# Editing a nanobody against Morchella uL30m

The target is large ribosomal subunit protein uL30m from Morchella.

Target sequence: MSFFKITLIRSGIGMTERQNGVLKSLGLRKRMKTVYHPVTPQTAGMIMKVKELLTVSEVDTPLTQKEIHEKRRPPKGFIVENPLRPEATAE

Starting nanobody, numbered sequentially: QVQLQESGGGLVAAGGSLRLSCAASGNTSSIQWVGWYRQAPGKERELVASIIRSGGTDYADSVKGRFTISRDNAKNTVYLAMASLKPEDTAVYYCAALVFEYTSSGYPDARVIDYWGQGTQVTVSS

The predicted pose of the binder on its target:
Amino acid sequence: MSFFKITLIRSGIGMTERQNGVLKSLGLRKRMKTVYHPVTPQTAGMIMKVKELLTVSEVDTPLTQKEIHEKRRPPKGFIVENPLRPEATAE
Amino acid sequence: QVQLQESGGGLVAAGGSLRLSCAASGNTSSIQWVGWYRQAPGKERELVASIIRSGGTDYADSVKGRFTISRDNAKNTVYLAMASLKPEDTAVYYCAALVFEYTSSGYPDARVIDYWGQGTQVTVSS
Repeated sequence: MSFFKITLIRSGIGMTERQNGVLKSLGLRKRMKTVYHPVTPQTAGMIMKVKELLTVSEVDTPLTQKEIHEKRRPPKGFIVENPLRPEATAE
Repeated sequence: QVQLQESGGGLVAAGGSLRLSCAASGNTSSIQWVGWYRQAPGKERELVASIIRSGGTDYADSVKGRFTISRDNAKNTVYLAMASLKPEDTAVYYCAALVFEYTSSGYPDARVIDYWGQGTQVTVSS
């Protein structure tokens, strides 16, 4: 199963009501928002209508922006400290 | 760059059949989707049939069961077989291709570019 990864790169301000309706149907409200839709002829037809406002790629495993973001890196706050790195002790 | 050339249009009696061809040249491996549109005088251009790279198809309700879109990858050609034609099908028919254009220095995602043919007239006489 493949997905279109669609990102809104320009505001819909100044576009027709039909074009803004297409953006709404795709779930694209804010600049730089990314959504995923299944690769279908219907979705591609919608992309055609608003192509000037989008970037797109095809992905097989759609990690959402939330999922990528939630694979966080630094832990928040204090790490439980060991003030020395434990040395290997010869036992 | 993609170039599209339609052919197969003409005059046909109601109930008849035609097959339109959309031959693609240039960077055809980048084509993600092909749609057939039509525009009758005084009306907006409307999508009537489409096909995605993986082979999925879609049709407007007005043509379901009468029109069939298909693709020959060896010839880089998309066909629209039109049967049981009605005077209401009279229009200029256009093919359009949706292309994702990646750049080496751009965003990781593609810009979306469309290419269009010049159109072919289909006239269905009553």

All structures and binding effects here are computed rather than measured, and they may be mistaken.

1. The binder's D58, in CDR2, rests against target P41 and Q42, while its L98, in CDR3, meets target A44, I47 and M48. Would D58Y with L98M likely compromise its hold? Prediction: yes, severely. The model finds no reliable placement, so there are no new contacts to read. A bulky ring or a more flexible chain may suit this helical surface poorly.

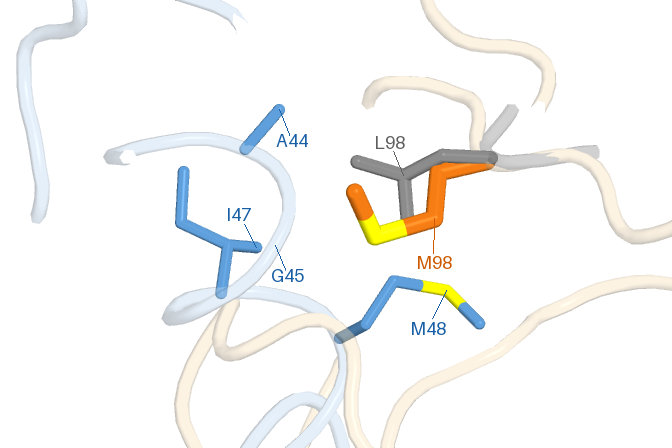
L98M, laid onto the parent's pose near target A44, I47 and M48, with the old side chain gray, the new one orange and target residues blue. These views use one predicted model apiece and draw its polar contacts as dashes; a bond that most other predictions lack is treated as absent in the text.

2. Next come L98F, Y102T and D114Y, all in CDR3. L98 covers the target helix, Y102 grazes target V56, S57 and E58, and D114 lies against target M48 while forming a salt bridge with K51. Is binding impaired? Prediction: yes, heavily. No dependable complex emerges. Tyrosine cannot replace aspartate's charge, and the added rings may crowd the helix.

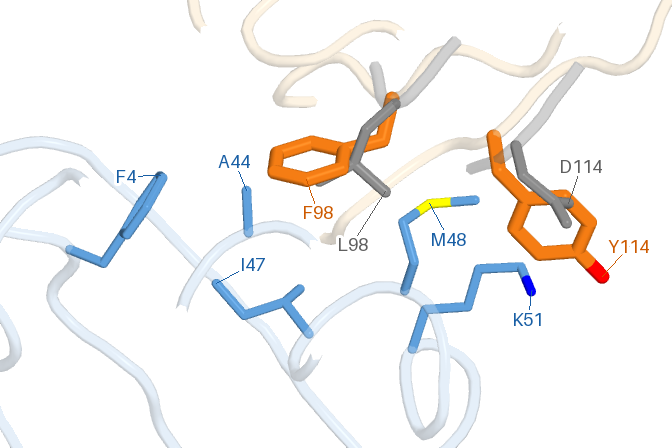
L98F and D114Y beside target A44, I47, M48 and K51.

3. In CDR1, W33 spans target P41, A44, G45 and M48 and hydrogen-bonds to P41's backbone. In CDR3, D109 meets target T55 and V56, with a salt bridge to K5 and a hydrogen bond to S57, while V112 touches target I47, K51 and V56. Could you tell me whether W33L, D109T and V112P improve affinity? Prediction: yes, affinity improves, and this becomes the parent. L33 keeps only P41 and A44, and T109 loses the polar links, but P112 adds target L54. Binder Y37 now reaches target M48, and binder F100 reaches I47 and S57. Better nonpolar fit, perhaps with a loop stiffened by proline, may outweigh the losses, though no edit can be credited alone.

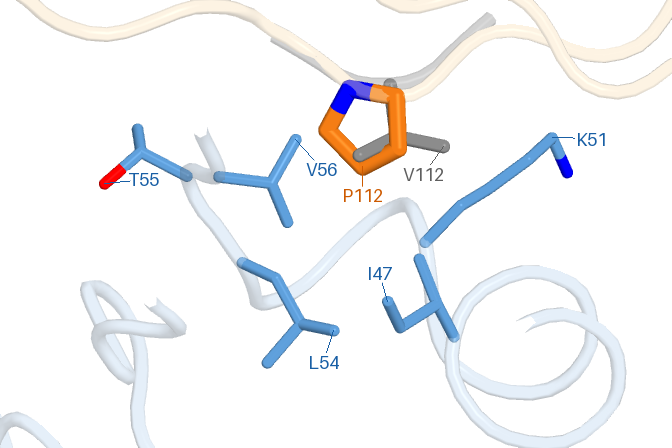
V112P among target I47, K51, L54, T55 and V56.

4. The binder's S50, in CDR2, just brushes target P41, and its T103, in CDR3, has no lasting contact. Do S50Y and T103G confer improved recognition? Prediction: no, recognition worsens sharply. Y50 reaches target P41, G45 and M48 and hydrogen-bonds to P41's backbone, while G103 makes no steady contact. However, the binder shifts: its L33 loses P41, and its D58 loses P41 and Q42. The ring may be displacing useful neighbors.

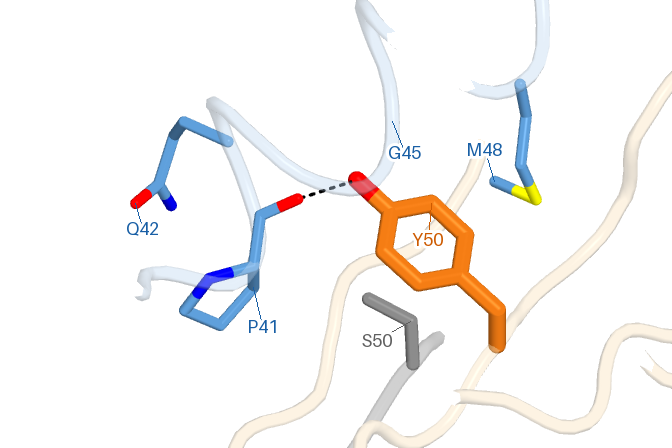
S50Y near target P41, Q42, G45 and M48.

5. The parent's L33 sits against target P41 and A44, and its D58 meets P41 and hydrogen-bonds to Q42. Would L33T with D58P likely weaken the grip? Prediction: yes, greatly. The binder cannot be placed with confidence. Threonine offers less nonpolar surface, and proline both removes the hydrogen-bonding side chain and constrains the backbone, so either could be responsible.

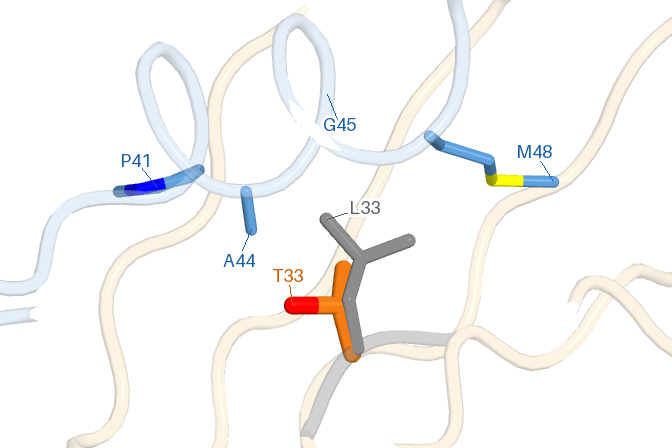
L33T, laid onto the parent's pose near target P41, A44, G45 and M48.

6. Binder D58, L98 and D114 line the target's helical face, at Q42, I47 and K51 respectively. Is binding impaired by D58N, L98Y and D114E? Prediction: yes, badly. No convincing arrangement appears. The aspartate replacements look mild, one dropping a charge and the other adding length, but tyrosine also brings a large ring and a hydroxyl to a nonpolar patch. Their effects cannot be separated.

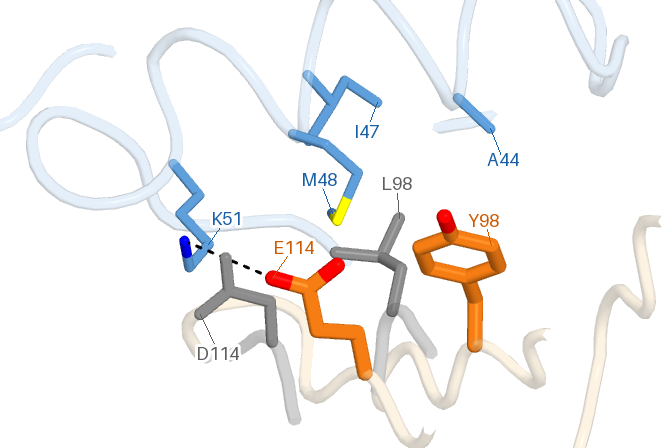
L98Y and D114E beside target A44, I47, M48 and K51.

7. In CDR1, Q32 skims target F4 and E58. In CDR3, F100 contacts target F4, I47, V56 and S57, and Y102 skims S57 and E58. Might Q32W, F100W and Y102E raise affinity? Prediction: no, affinity drops steeply. W32 meets target E58, and E102 meets S57 and hydrogen-bonds to E58's backbone, but W100 retains only F4 and V56. The binder moves, its L33 leaving target P41 and its L98 leaving A44. Extra bulk at the strands may pry it off the helix.

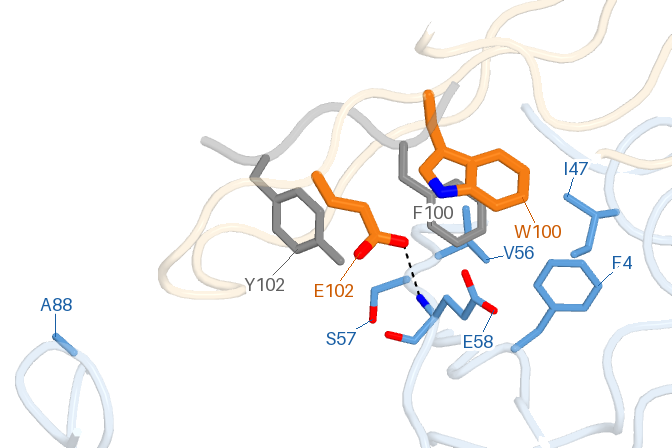
F100W and Y102E near target F4, I47, V56, S57 and E58.

8. The binder's F100 lies in the largely nonpolar patch around target F4, I47 and V56, while its I113, also in CDR3, grazes target K51. Do F100Y and I113L improve recognition? Prediction: no, it becomes far worse. The model settles on no trustworthy pose. Burying tyrosine's hydroxyl without a partner could be costly, although I113L may contribute.

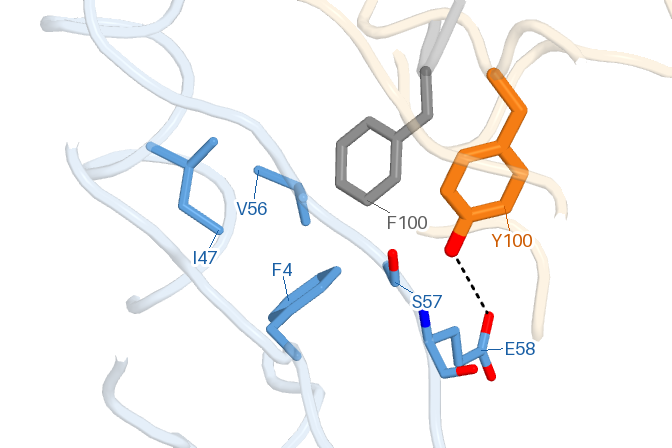
F100Y beside target F4, I47, V56, S57 and E58.

9. Binder P112 nestles among target I47, K51, L54 and V56, and binder D114 pairs with K51's positive charge. Would P112L and D114T likely compromise the hold? Prediction: yes, drastically. The resulting complex is too uncertain to interpret. Leucine gives up proline's compact shape and threonine cannot form the salt bridge, so both edits plausibly undermine the fit around target K51.

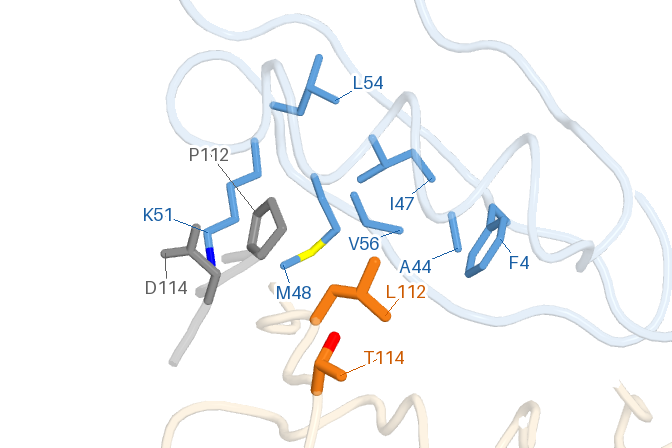
P112L and D114T near target I47, M48, K51, L54 and V56.

10. The binder's S50 has only a glancing contact with target P41, and its P108, in CDR3, has nothing steady. Is binding impaired by S50L and P108H? Prediction: yes, considerably. L50 meets target P41 and A44, and H108 brushes S57. Meanwhile binder L33 loses P41, L98 loses A44, and D58 loses its hydrogen bond to Q42. As in step 4, a larger residue at binder position 50 seems to compete with its neighbors.

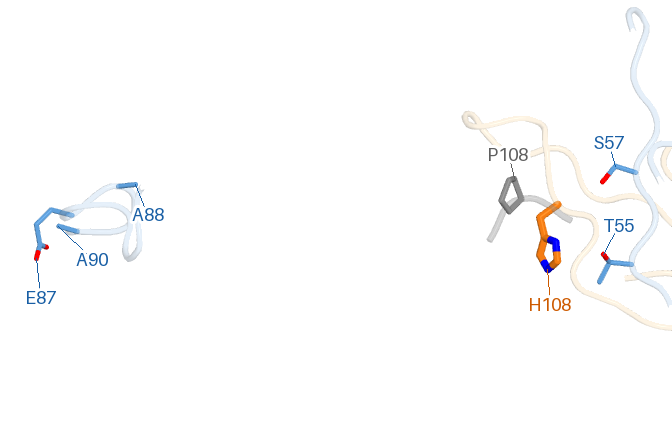
P108H near target T55 and S57.

11. Binder L33 touches target P41 and A44, T57 in CDR2 skims P41 and Q42, and P112 sits between the target's helix and strand. Can we expect higher affinity from L33W, T57Y and P112H? Prediction: no, it falls a long way. W33 regains target M48 and the bond to P41's backbone, Y57 only grazes P41, and H112 keeps just V56. The binder slides, gaining contacts with target E58, but its L98 and F100 lose I47, and its A110 loses a backbone hydrogen bond to V56. Histidine may fit proline's niche poorly.

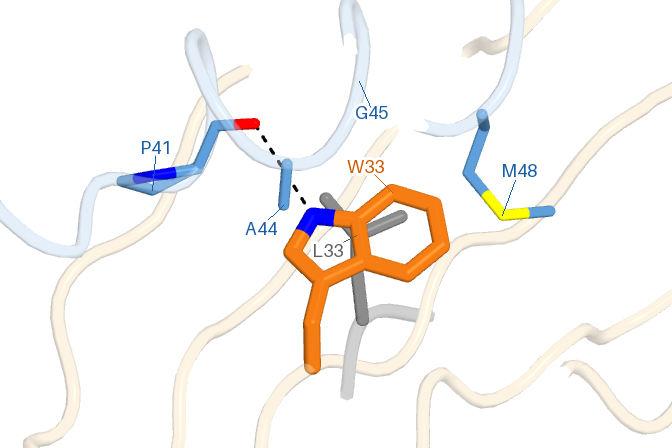
L33W beside target P41, A44, G45 and M48.

12. The binder's Q32 lies at the fringe of target F4 and E58, and its T103 makes no persistent contact. Do Q32R and T103P confer improved recognition? Prediction: yes, recognition improves, making this the new parent. R32 forms a salt bridge with target E58, a natural pairing for a long, positive side chain. That is the visible explanation, though P103, still without steady contact, could help by stiffening CDR3.

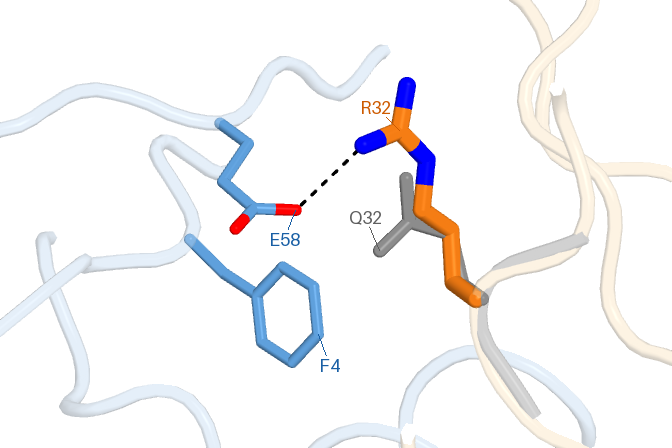
Q32R near target F4 and E58.

13. In CDR2, I52 covers target V39, T40 and P41, and D58 hydrogen-bonds to Q42. In CDR3, D114 pairs with target K51. Would I52Y, D58F and D114E likely loosen the hold? Prediction: yes, by a wide margin. No credible pose is found. The rings may crowd the start of the target helix, and phenylalanine cannot keep the bond to Q42. Glutamate's share of the loss is unclear.

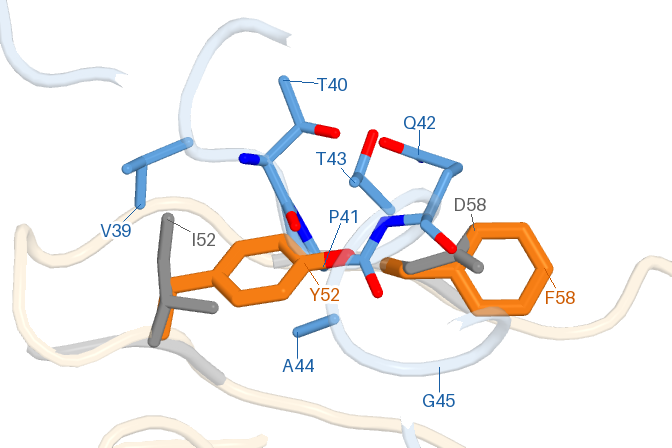
I52Y and D58F, laid onto the parent's pose near target V39, T40, P41 and Q42.

14. In this parent's CDR3, Y107 has no stable contact, P108 makes a backbone hydrogen bond with target S57, and I113 brushes target K51. Is binding impaired by Y107S, P108T and I113S? Prediction: no, it is roughly preserved, and the parent stays. S107 and S113 engage no more than their predecessors, and T108 loses the bond. Binder T109 gains target T55, while binder Y37 loses M48 and F100 loses S57. These side chains appear peripheral.

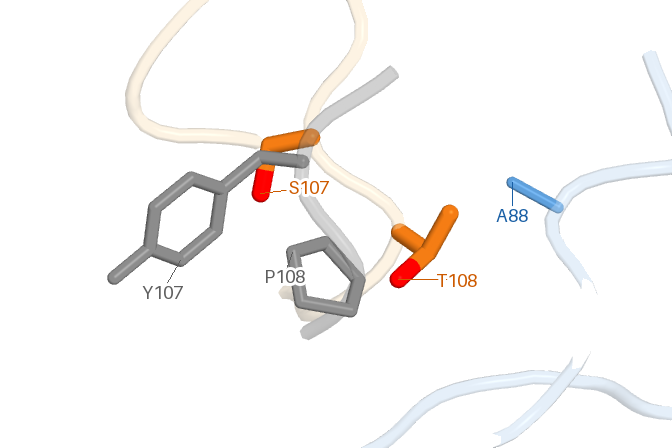
P108T and Y107S near target A88.

15. Binder L33 and L98 share target A44, with L33 also touching P41 and L98 touching I47 and M48. Would you tell me whether L33W with L98I improves affinity? Prediction: no, it drops markedly. W33 recovers all its original contacts, hydrogen bond included, while I98 keeps I47 and M48 but loses A44. Isoleucine branches closer to the backbone and may fit less well, or tryptophan may be too bulky here. More contact evidently need not mean a better design.

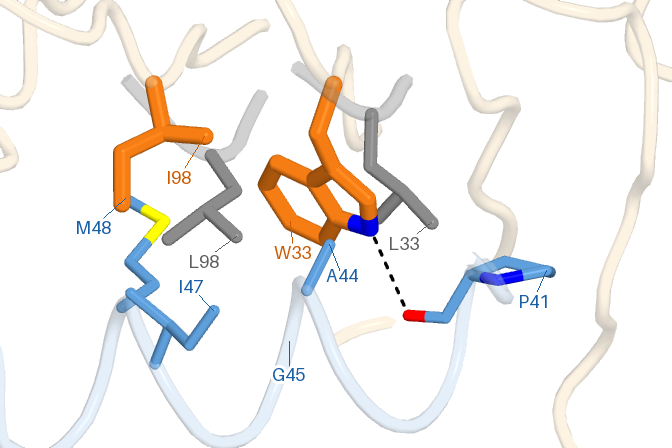
L33W and L98I beside target P41, A44, G45, I47 and M48.

16. The parent's F100 contacts target F4, V56 and S57, its P108 has the backbone bond with S57, and its I113 grazes K51. Do F100L, P108L and I113T improve recognition? Prediction: no, it is essentially unaffected, so the parent is kept. L100 holds F4 and V56 and trades S57 for E58, L108 preserves the bond, and T113 remains marginal. Binder R32 adds contact with target E58, and Y102 hydrogen-bonds to it. Leucine seems to supply enough nonpolar surface at position 100.

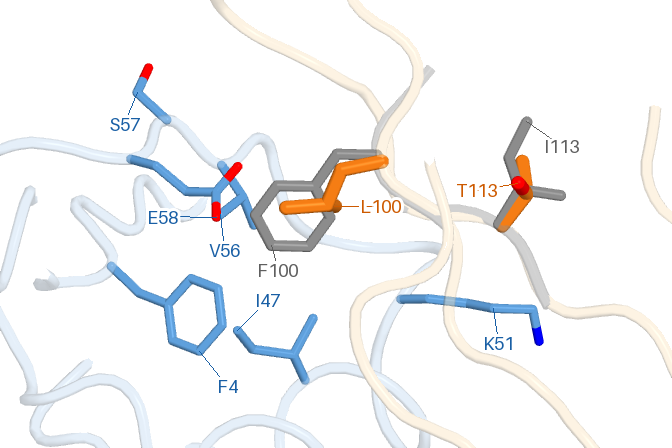
F100L and I113T near target F4, K51, V56, S57 and E58.

17. The binder's G56, in CDR2, hardly reaches target P41, and its Y107 has no regular partner. Would G56A and Y107S likely compromise the hold? Prediction: unlikely; it probably stays about the same, and the parent stands. Alanine's methyl group settles against P41, while S107 remains unengaged. The added contact is presumably too small to matter.

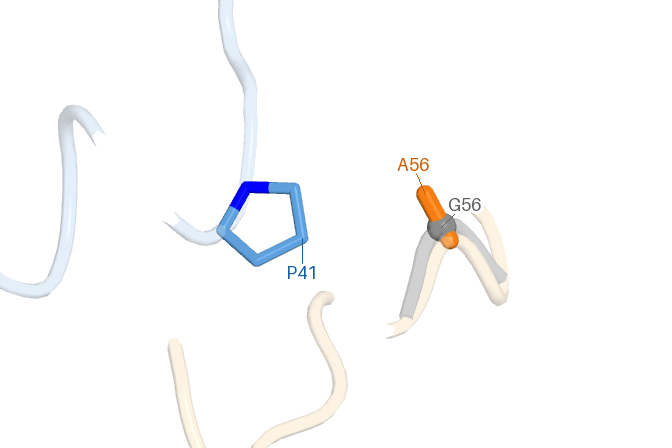
G56A beside target P41.

18. Binder L98 covers target A44, I47 and M48, and binder D114 touches M48 and pairs with K51. Is binding impaired by L98F and D114F? Prediction: yes, substantially. Both rings meet A44 and M48, and F98 reaches target F4, but their links to I47 and K51 vanish. The binder repositions, adding contacts at target P41 and E58 while its L33 loses A44, Y37 loses M48 and I52 loses T40. Aromatic bulk seems a poor substitute for leucine's fit and aspartate's charge.

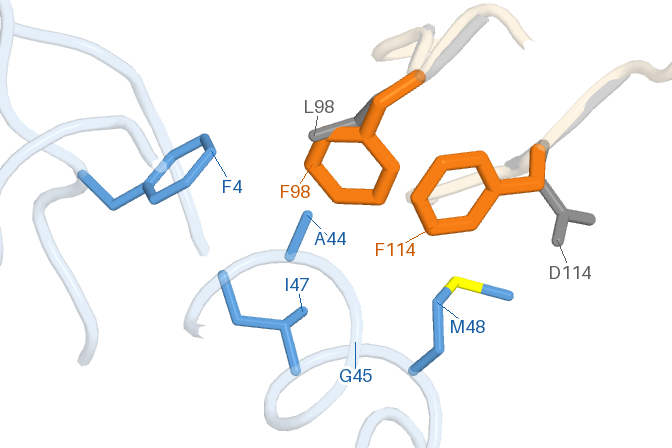
L98F and D114F, with the parent laid onto the new pose, near target F4, A44, I47 and M48.

The best design comes from step 12 and carries Q32R, W33L, T103P, D109T and V112P. It is predicted to bind far better than the start, with a confidently modelled interface.

Final sequence: QVQLQESGGGLVAAGGSLRLSCAASGNTSSIRLVGWYRQAPGKERELVASIIRSGGTDYADSVKGRFTISRDNAKNTVYLAMASLKPEDTAVYYCAALVFEYPSSGYPTARPIDYWGQGTQVTVSS

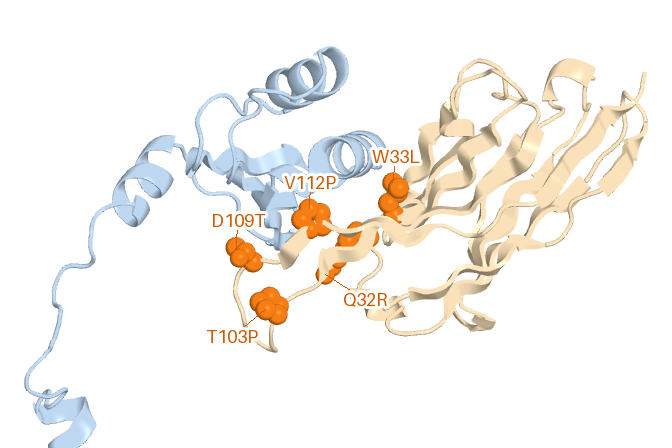
The final complex, with the target pale blue, the binder pale orange and side chains that differ from the start as orange spheres.

What does this target want? Since edits came in groups, the lessons for individual positions are inferences. The predictions favor moderately sized nonpolar side chains along the target surface from V39 to M48: binder I52, L33 and L98, supported by framework Y37 and W116. Toward the strands, they favor compact P112 against target I47, K51, L54 and V56, and phenylalanine or leucine at binder position 100 against F4 and V56, with binder A110 bonding backbone to backbone with V56.

Around that core, they favor matched polar partners: binder R32 with target E58, binder D58 with target Q42, and binder D114 with target K51. Binder positions 107 and 113 tolerate small polar residues, 108 accepts threonine or leucine, and 56 accepts alanine.

The predictions disfavor enlarging binder S50, restoring tryptophan at 33, putting tyrosine or tryptophan at 100, and replacing D58, L98, P112 or D114. Above all, they discourage bulk that gains a local contact while pushing the rest of the binder out of place.